A binder for this site on chloroplastic iron-sulfur assembly protein IscA from Arabidopsis thaliana faces a mixed surface. It has to cover exposed leucine, methionine and phenylalanine side chains while accommodating the charged and polar groups beside them.

Target sequence: SASVPAAPAMEGLKPAISLSENALKHLSKMRSERGEDLCLRIGVKQGGCSGMSYTMDFENRANARPDDSTIEYQGFTIVCDPKSMLFLFGMQLDYSDALIGGGFSFSNPNATQTCGCGKSFAAEM

Starting minibinder, 74 residues: PPPESRRQRHHRVHRLMMRIKRRYIRENGPNLTEYVIRRIARRYGFTEIEKDVFRHFMVQAVERERRRRAAANQ

Predicted complex (target, then binder):
Amino acid sequence: SASVPAAPAMEGLKPAISLSENALKHLSKMRSERGEDLCLRIGVKQGGCSGMSYTMDFENRANARPDDSTIEYQGFTIVCDPKSMLFLFGMQLDYSDALIGGGFSFSNPNATQTCGCGKSFAAEM
Amino acid sequence: PPPESRRQRHHRVHRLMMRIKRRYIRENGPNLTEYVIRRIARRYGFTEIEKDVFRHFMVQAVERERRRRAAANQ
């Protein structure tokens, strides 16, 4: 869609990280409650049910490094380090307001196994 | 010999991509085509996912280099 341009220099460019409208809305609200000029760092760490876990943290935009991937959505910035990108590429982030089972959910096409909660995945074979 | 683990490959491949990216931008500036992406991916045996990741890294690097050059002209 024209609202989320990744990089127009290459044809057929797949989005590195996709956000649903609900996820973007909720993240924008969270950012406004914490202050200006924050970006969202998404990454992976070892741990969780299936061996790898997603991480999400707001951080100062100035902490982004030259090799980090930076993804812009209507003034909202996501940052991902290159090591995490190899695990995360093509991930979709969604958000639900449901009182039970609500919150952020992660869909990662590179996962070999996911737990039922959607917050961890297997990265080893 | 035992095959390289998936974690070992991720470490090796990401380091390789960063070296290739930096060298390419240094030697060629922000001039990138899909042909170059495909040729590099074939040479180093990137999987389809790795090629997509490499393309993403290269496109971002080209965009940053273009912005750097535009700022230097002001």

All structures and outcomes here are computed rather than measured. The binder meets the target mainly through helices 1 and 3. Each trial mutates the template, the best binder so far, and is judged against it; mutations carry forward only when a variant becomes the template.

## Trial 1

When histidine 10 to isoleucine, lysine 21 to isoleucine and aspartate 52 to asparagine are modeled, the complex is greatly destabilized. The binder cannot be placed reliably, so its new contacts are unknown. Removing the charges that pair with target Asp67 and Lys14 is a plausible cause.

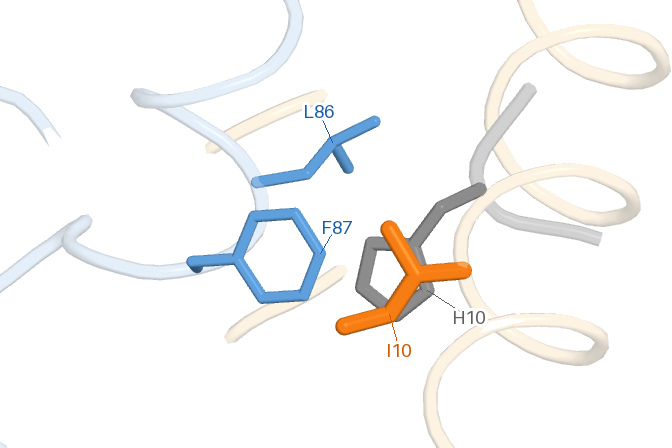
Histidine 10 to isoleucine beside target Leu86 and Phe87, with the old side chain gray, the new one orange and target residues blue. Dashes in these pictures mark polar contacts in a single prediction; the description keeps to bonds found in a majority of the models.

## Trial 2

Together, arginine 6 to alanine, arginine 7 to phenylalanine and histidine 11 to serine are predicted to strengthen binding greatly. In helix 1, binder Arg7 hydrogen-bonds to target Gln46, whereas phenylalanine lies against Gln46, Met52 and Phe87. A ring probably suits this largely nonpolar patch. Binder Ala6 and Ser11 only graze the target but may share the credit. This variant becomes the template.

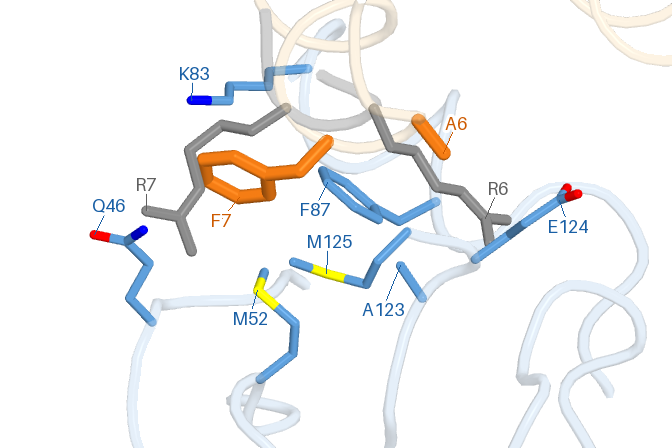
Arginine 6 to alanine and arginine 7 to phenylalanine, with target Gln46, Met52, Phe87 and Met125.

## Trial 3

If the binder takes on valine 13 to methionine and methionine 17 to isoleucine, its predicted engagement is severely impaired. Both original helix 1 residues rest on target Leu86. Isoleucine keeps that contact, but the new methionine hardly reaches it, and binder Lys21 loses its salt bridge to target Asp67. Shape seems to matter even among hydrophobic residues.

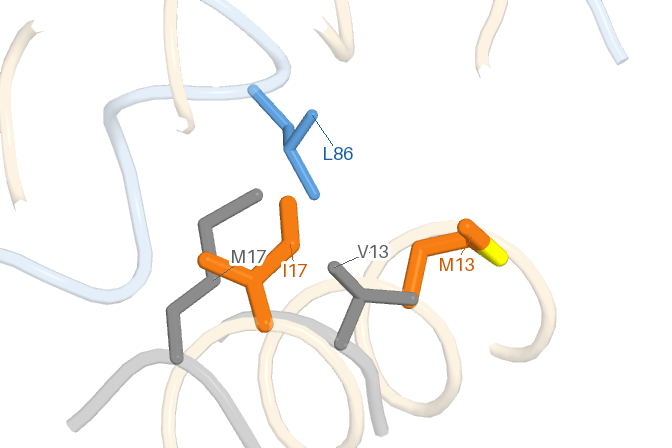
Methionine 17 to isoleucine and valine 13 to methionine, with target Leu86.

## Trial 4

Histidine 10 to glutamate with methionine 18 to lysine gives a large predicted affinity loss. Glutamate puts a charge against target Leu86 and Phe87, probably at a cost in lost hydration. The new lysine pairs with target Asp67, but the binder shifts and its Lys21 and Arg22 lose that partner.

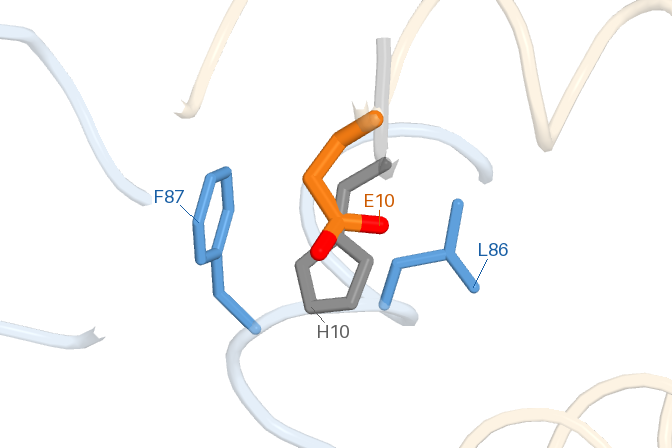
Histidine 10 to glutamate, with target Leu86 and Phe87.

## Trial 5

When you put valine 13 to phenylalanine, arginine 22 to histidine and arginine 55 to methionine into the binder, predicted affinity falls sharply. Binder position 22 loses its salt bridge to target Asp67, and position 55 keeps target Leu13 but leaves Met10. Phenylalanine still meets target Leu86, though its bulk may contribute to the binder's altered seating.

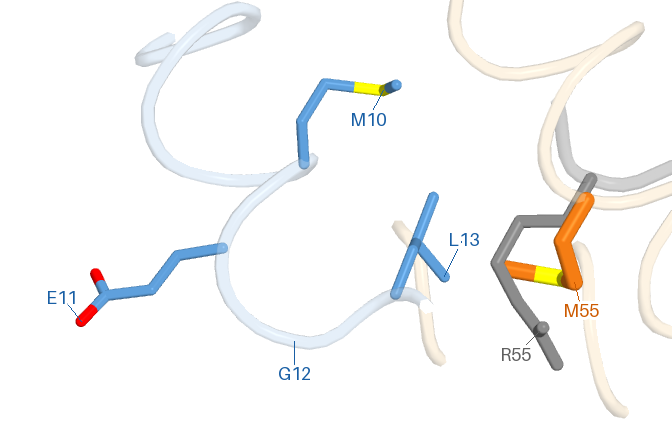
Arginine 55 to methionine, with target Met10 and Leu13.

## Trial 6

With glutamate 50 to valine and aspartate 52 to methionine, predicted affinity comes out far behind the template's. Position 50 in helix 3 stays marginal. Methionine retains aspartate's contacts with target Lys14 and Phe89 but cannot form the salt bridge to Lys14, and the binder moves. Packing alone may not replace that charge pair.

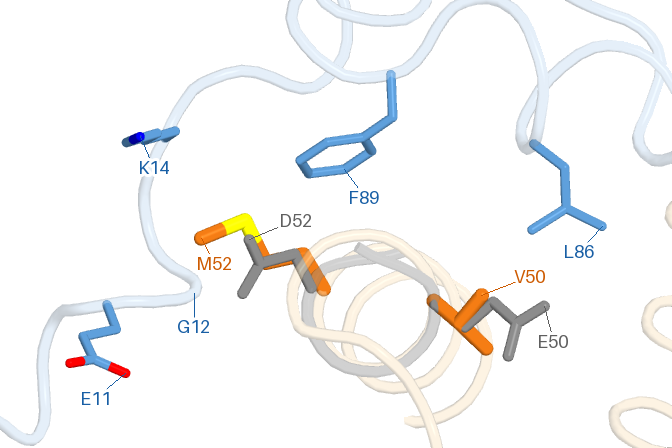
Aspartate 52 to methionine and glutamate 50 to valine, with target Lys14, Leu86 and Phe89.

## Trial 7

Modeling histidine 10 to alanine, histidine 14 to phenylalanine and phenylalanine 57 to leucine strongly destabilizes the complex. Alanine trades target Leu86 for Lys83, while position 14 keeps its partners. Leucine holds target Pro82 but misses Met85, suggesting that the larger ring fills this space better.

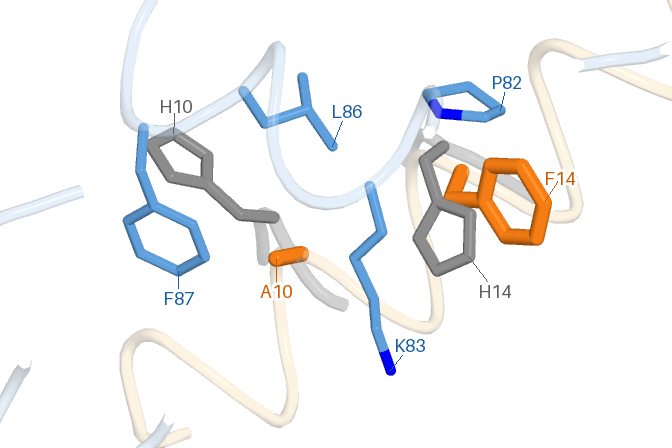
Histidine 10 to alanine and histidine 14 to phenylalanine, with target Pro82, Lys83, Leu86 and Phe87.

## Trial 8

Phenylalanine 7 to methionine plus histidine 56 to tyrosine greatly weakens predicted binding. Methionine keeps the old ring's partners. Tyrosine stays against target Ala16, Met85 and Phe89 but lacks histidine's hydrogen bond to target Ser69. Histidine may fit here because it combines a compact ring with a well-placed polar atom.

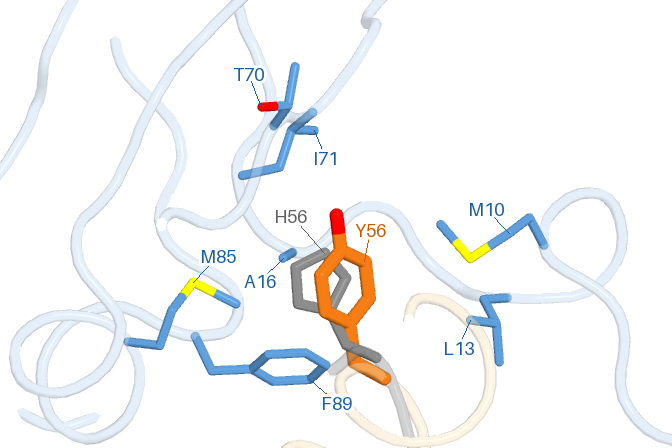
Histidine 56 to tyrosine, with target Met10, Ala16, Met85 and Phe89.

## Trial 9

If the binder takes on phenylalanine 7 to serine, histidine 56 to glycine and valine 59 to methionine, engagement is expected to suffer badly. No dependable structure of the complex emerges. Two well-connected rings are gone, and glycine may also loosen helix 3.

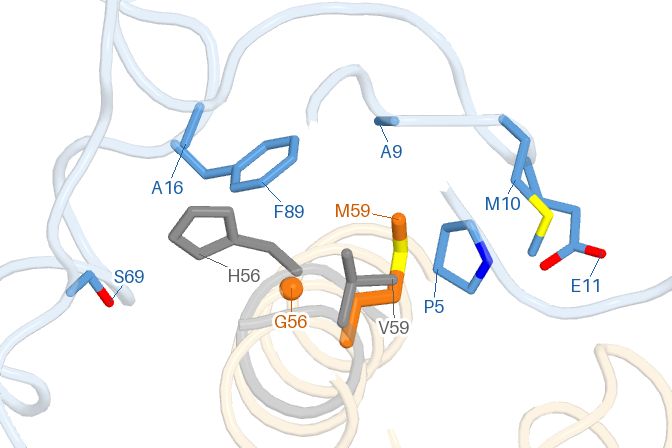
Histidine 56 to glycine and valine 59 to methionine, with target Met10, Ala16, Ser69 and Phe89.

## Trial 10

Alanine 6 to leucine, histidine 10 to methionine and valine 53 to isoleucine give a predicted affinity loss. Leucine reaches target Phe87 and Ala123, and the other two positions keep their partners. However, binder Asp52 loses its salt bridge to target Lys14, which may help outweigh the added packing.

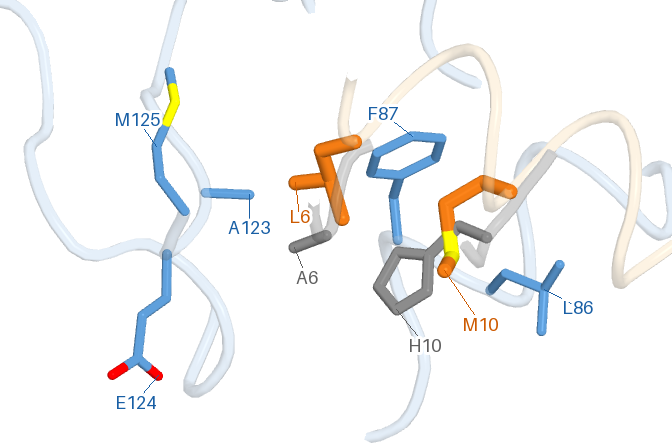
Histidine 10 to methionine and alanine 6 to leucine, with target Leu86, Phe87 and Ala123.

## Trial 11

When you introduce phenylalanine 7 to lysine, histidine 10 to alanine and arginine 22 to glutamate, predicted affinity drops steeply. Alanine keeps histidine's partners. Lysine hydrogen-bonds to target Gln46 but leaves Met52 and Phe87. Glutamate forfeits the salt bridge to target Asp67, whose negative charge probably repels it.

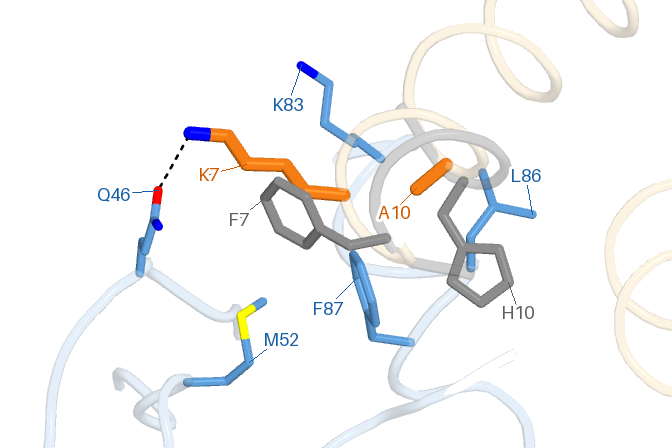
Phenylalanine 7 to lysine and histidine 10 to alanine, with target Gln46, Met52, Leu86 and Phe87.

## Trial 12

With phenylalanine 7 to tyrosine, methionine 18 to histidine and valine 59 to isoleucine, computed affinity trails the template's by far. Tyrosine preserves the ring's contacts, so the damage may lie elsewhere. Histidine loses target Pro82 and only brushes Asp67, while isoleucine leaves target Leu13.

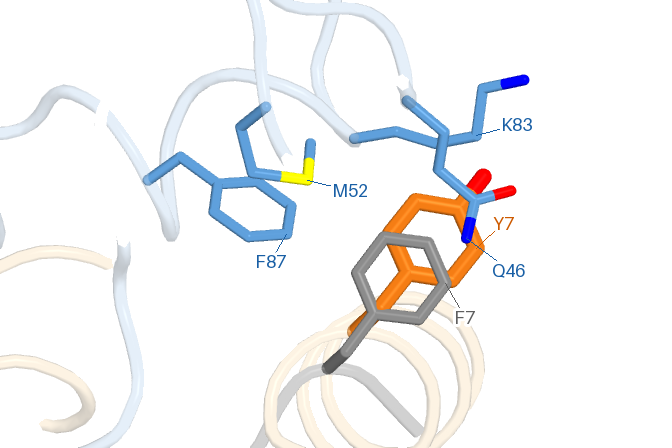
Phenylalanine 7 to tyrosine, with target Gln46, Met52, Lys83 and Phe87.

## Trial 13

When histidine 10 to valine, phenylalanine 57 to leucine and glutamine 60 to glutamate are modeled, the complex is heavily destabilized. Valine gains neighbors and glutamate adds a hydrogen bond to target Ser69. Yet leucine again misses target Met85, and binder Phe7 and Arg22 lose target Phe87 and Asp67, respectively. These losses apparently matter more.

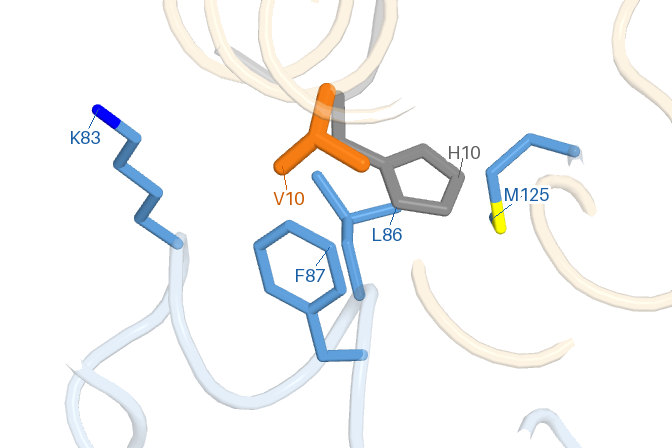
Histidine 10 to valine, with target Lys83, Leu86, Phe87 and Met125.

## Trial 14

Histidine 10 to phenylalanine, histidine 14 to valine and glutamate 34 to leucine greatly weaken predicted binding. Both helix 1 positions keep their partners, and leucine in helix 2 meets target Ala9, so the local contacts explain little. Elsewhere, binder Met17 leaves target Leu86 and the salt bridge to target Lys14 breaks.

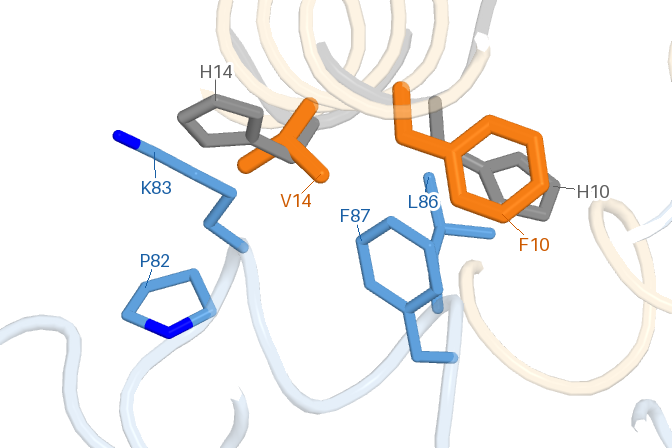
Histidine 14 to valine and histidine 10 to phenylalanine, with target Pro82, Lys83, Leu86 and Phe87.

## Trial 15

If the binder takes on valine 13 to methionine and lysine 21 to valine, its modeled engagement is much impaired. Methionine keeps target Leu86, but binder Met17 loses it, as in trial 3, perhaps through crowding. The uncharged valine cannot replace lysine's salt bridge to target Asp67.

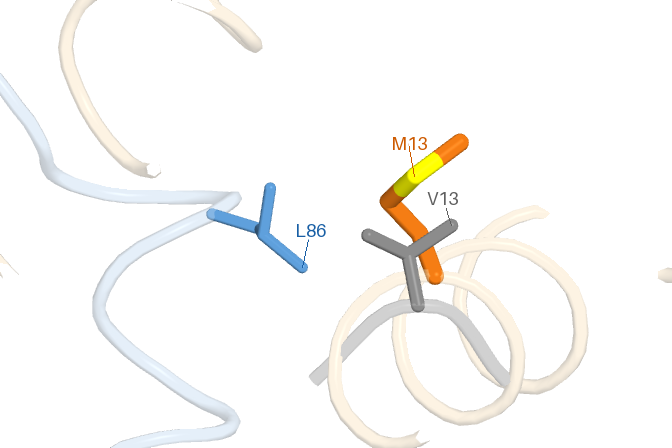
Valine 13 to methionine, with target Leu86.

## Trial 16

Histidine 10 to alanine, serine 11 to alanine and histidine 56 to phenylalanine bring a large predicted affinity loss. Both alanines keep the existing contacts. Phenylalanine adds target Ile71 but cannot hydrogen-bond to target Ser69, which again suggests that position 56 needs more than a ring.

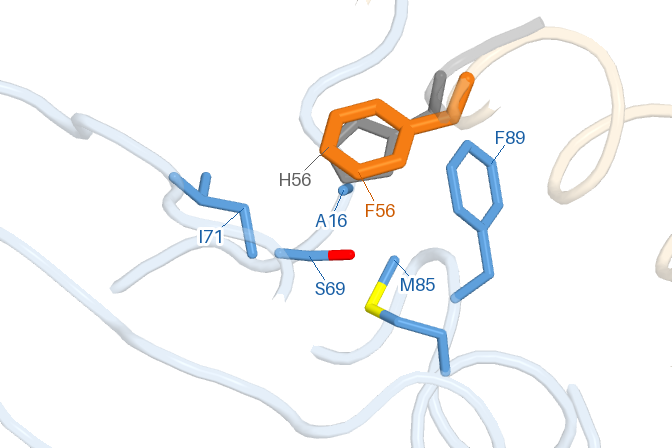
Histidine 56 to phenylalanine, with target Ala16, Ser69, Ile71, Met85 and Phe89.

## Trial 17

When you put histidine 10 to alanine, lysine 21 to arginine and valine 62 to threonine into the binder, predicted affinity rises slightly. Alanine keeps target Leu86 and Phe87 and adds Lys83, arginine maintains the salt bridge to target Asp67, and position 62 still makes no lasting contact.

No mutation can be credited alone, but the earlier losses with alanine 10 probably owe more to its companions. This variant becomes the template.

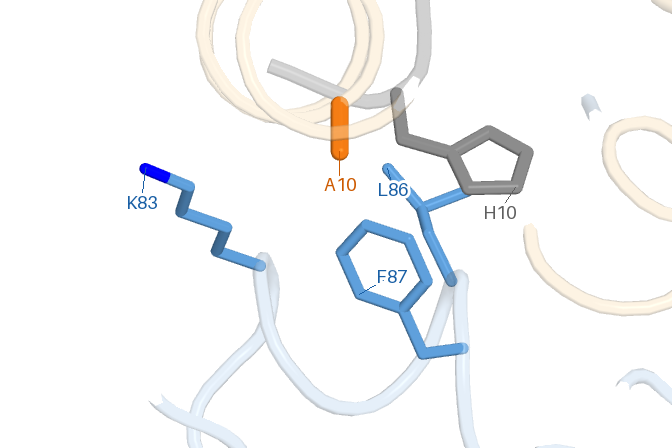
Histidine 10 to alanine, with target Lys83, Leu86 and Phe87.

## Trial 18

With phenylalanine 7 to tyrosine and arginine 21 to lysine, predicted affinity comes out slightly ahead of the template's. Tyrosine keeps the ring's packing and adds a hydrogen bond to target Lys83, a bond not seen in trial 12. The restored lysine holds target Asp67, and binder Arg22 regains a salt bridge there that lapsed in trial 17. Either mutation could help, and both are kept.

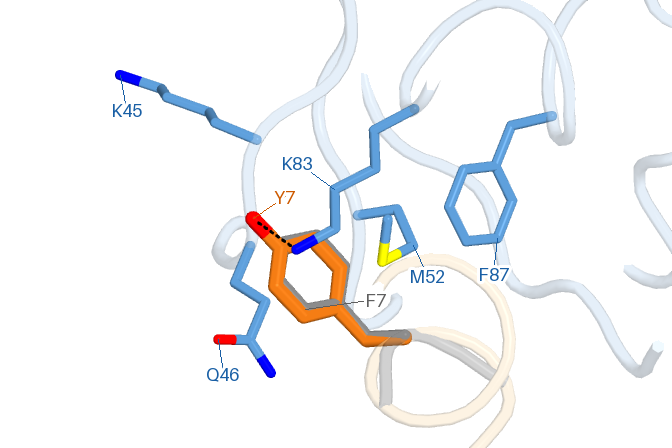
Phenylalanine 7 to tyrosine, with target Gln46, Met52, Lys83 and Phe87.

## What the predictions favor

The best design overall comes from trial 18: PPPESAYQRASRVHRLMMRIKRRYIRENGPNLTEYVIRRIARRYGFTEIEKDVFRHFMVQATERERRRRAAANQ

It carries arginine 6 to alanine, arginine 7 to tyrosine, histidine 10 to alanine, histidine 11 to serine and valine 62 to threonine. Its interface is modeled with confidence, and its predicted binding is far better than the starting design's.

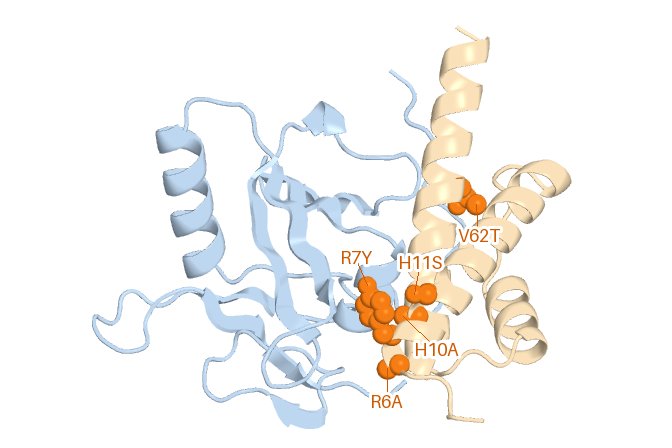
The final complex, with the target pale blue, the binder pale orange and side chains that differ from the start as orange spheres.

On binder helix 1, the predictions favor an aromatic ring at position 7, against target Gln46, Met52 and Phe87, with small residues at 6, 10 and 11. The hydroxyl-bearing binder Tyr7 and Ser11 both hydrogen-bond to target Lys83. Further along, binder Val13 and Met17 cover target Leu86, binder His14 and Met18 cover target Pro82, and positive charges at 21 and 22 pair with target Asp67.

On binder helix 3, they favor an acid at 52 for target Lys14, histidine at 56 for both packing and a hydrogen bond to target Ser69, and phenylalanine at 57 for target Pro82 and Met85.

They disfavor removing these charge pairs, placing charge at binder position 7 or 10, enlarging binder Val13 and replacing binder His56. Because every trial combines mutations, these preferences are inferences, but added hydrophobic contact repeatedly fails to rescue variants that lose established polar interactions.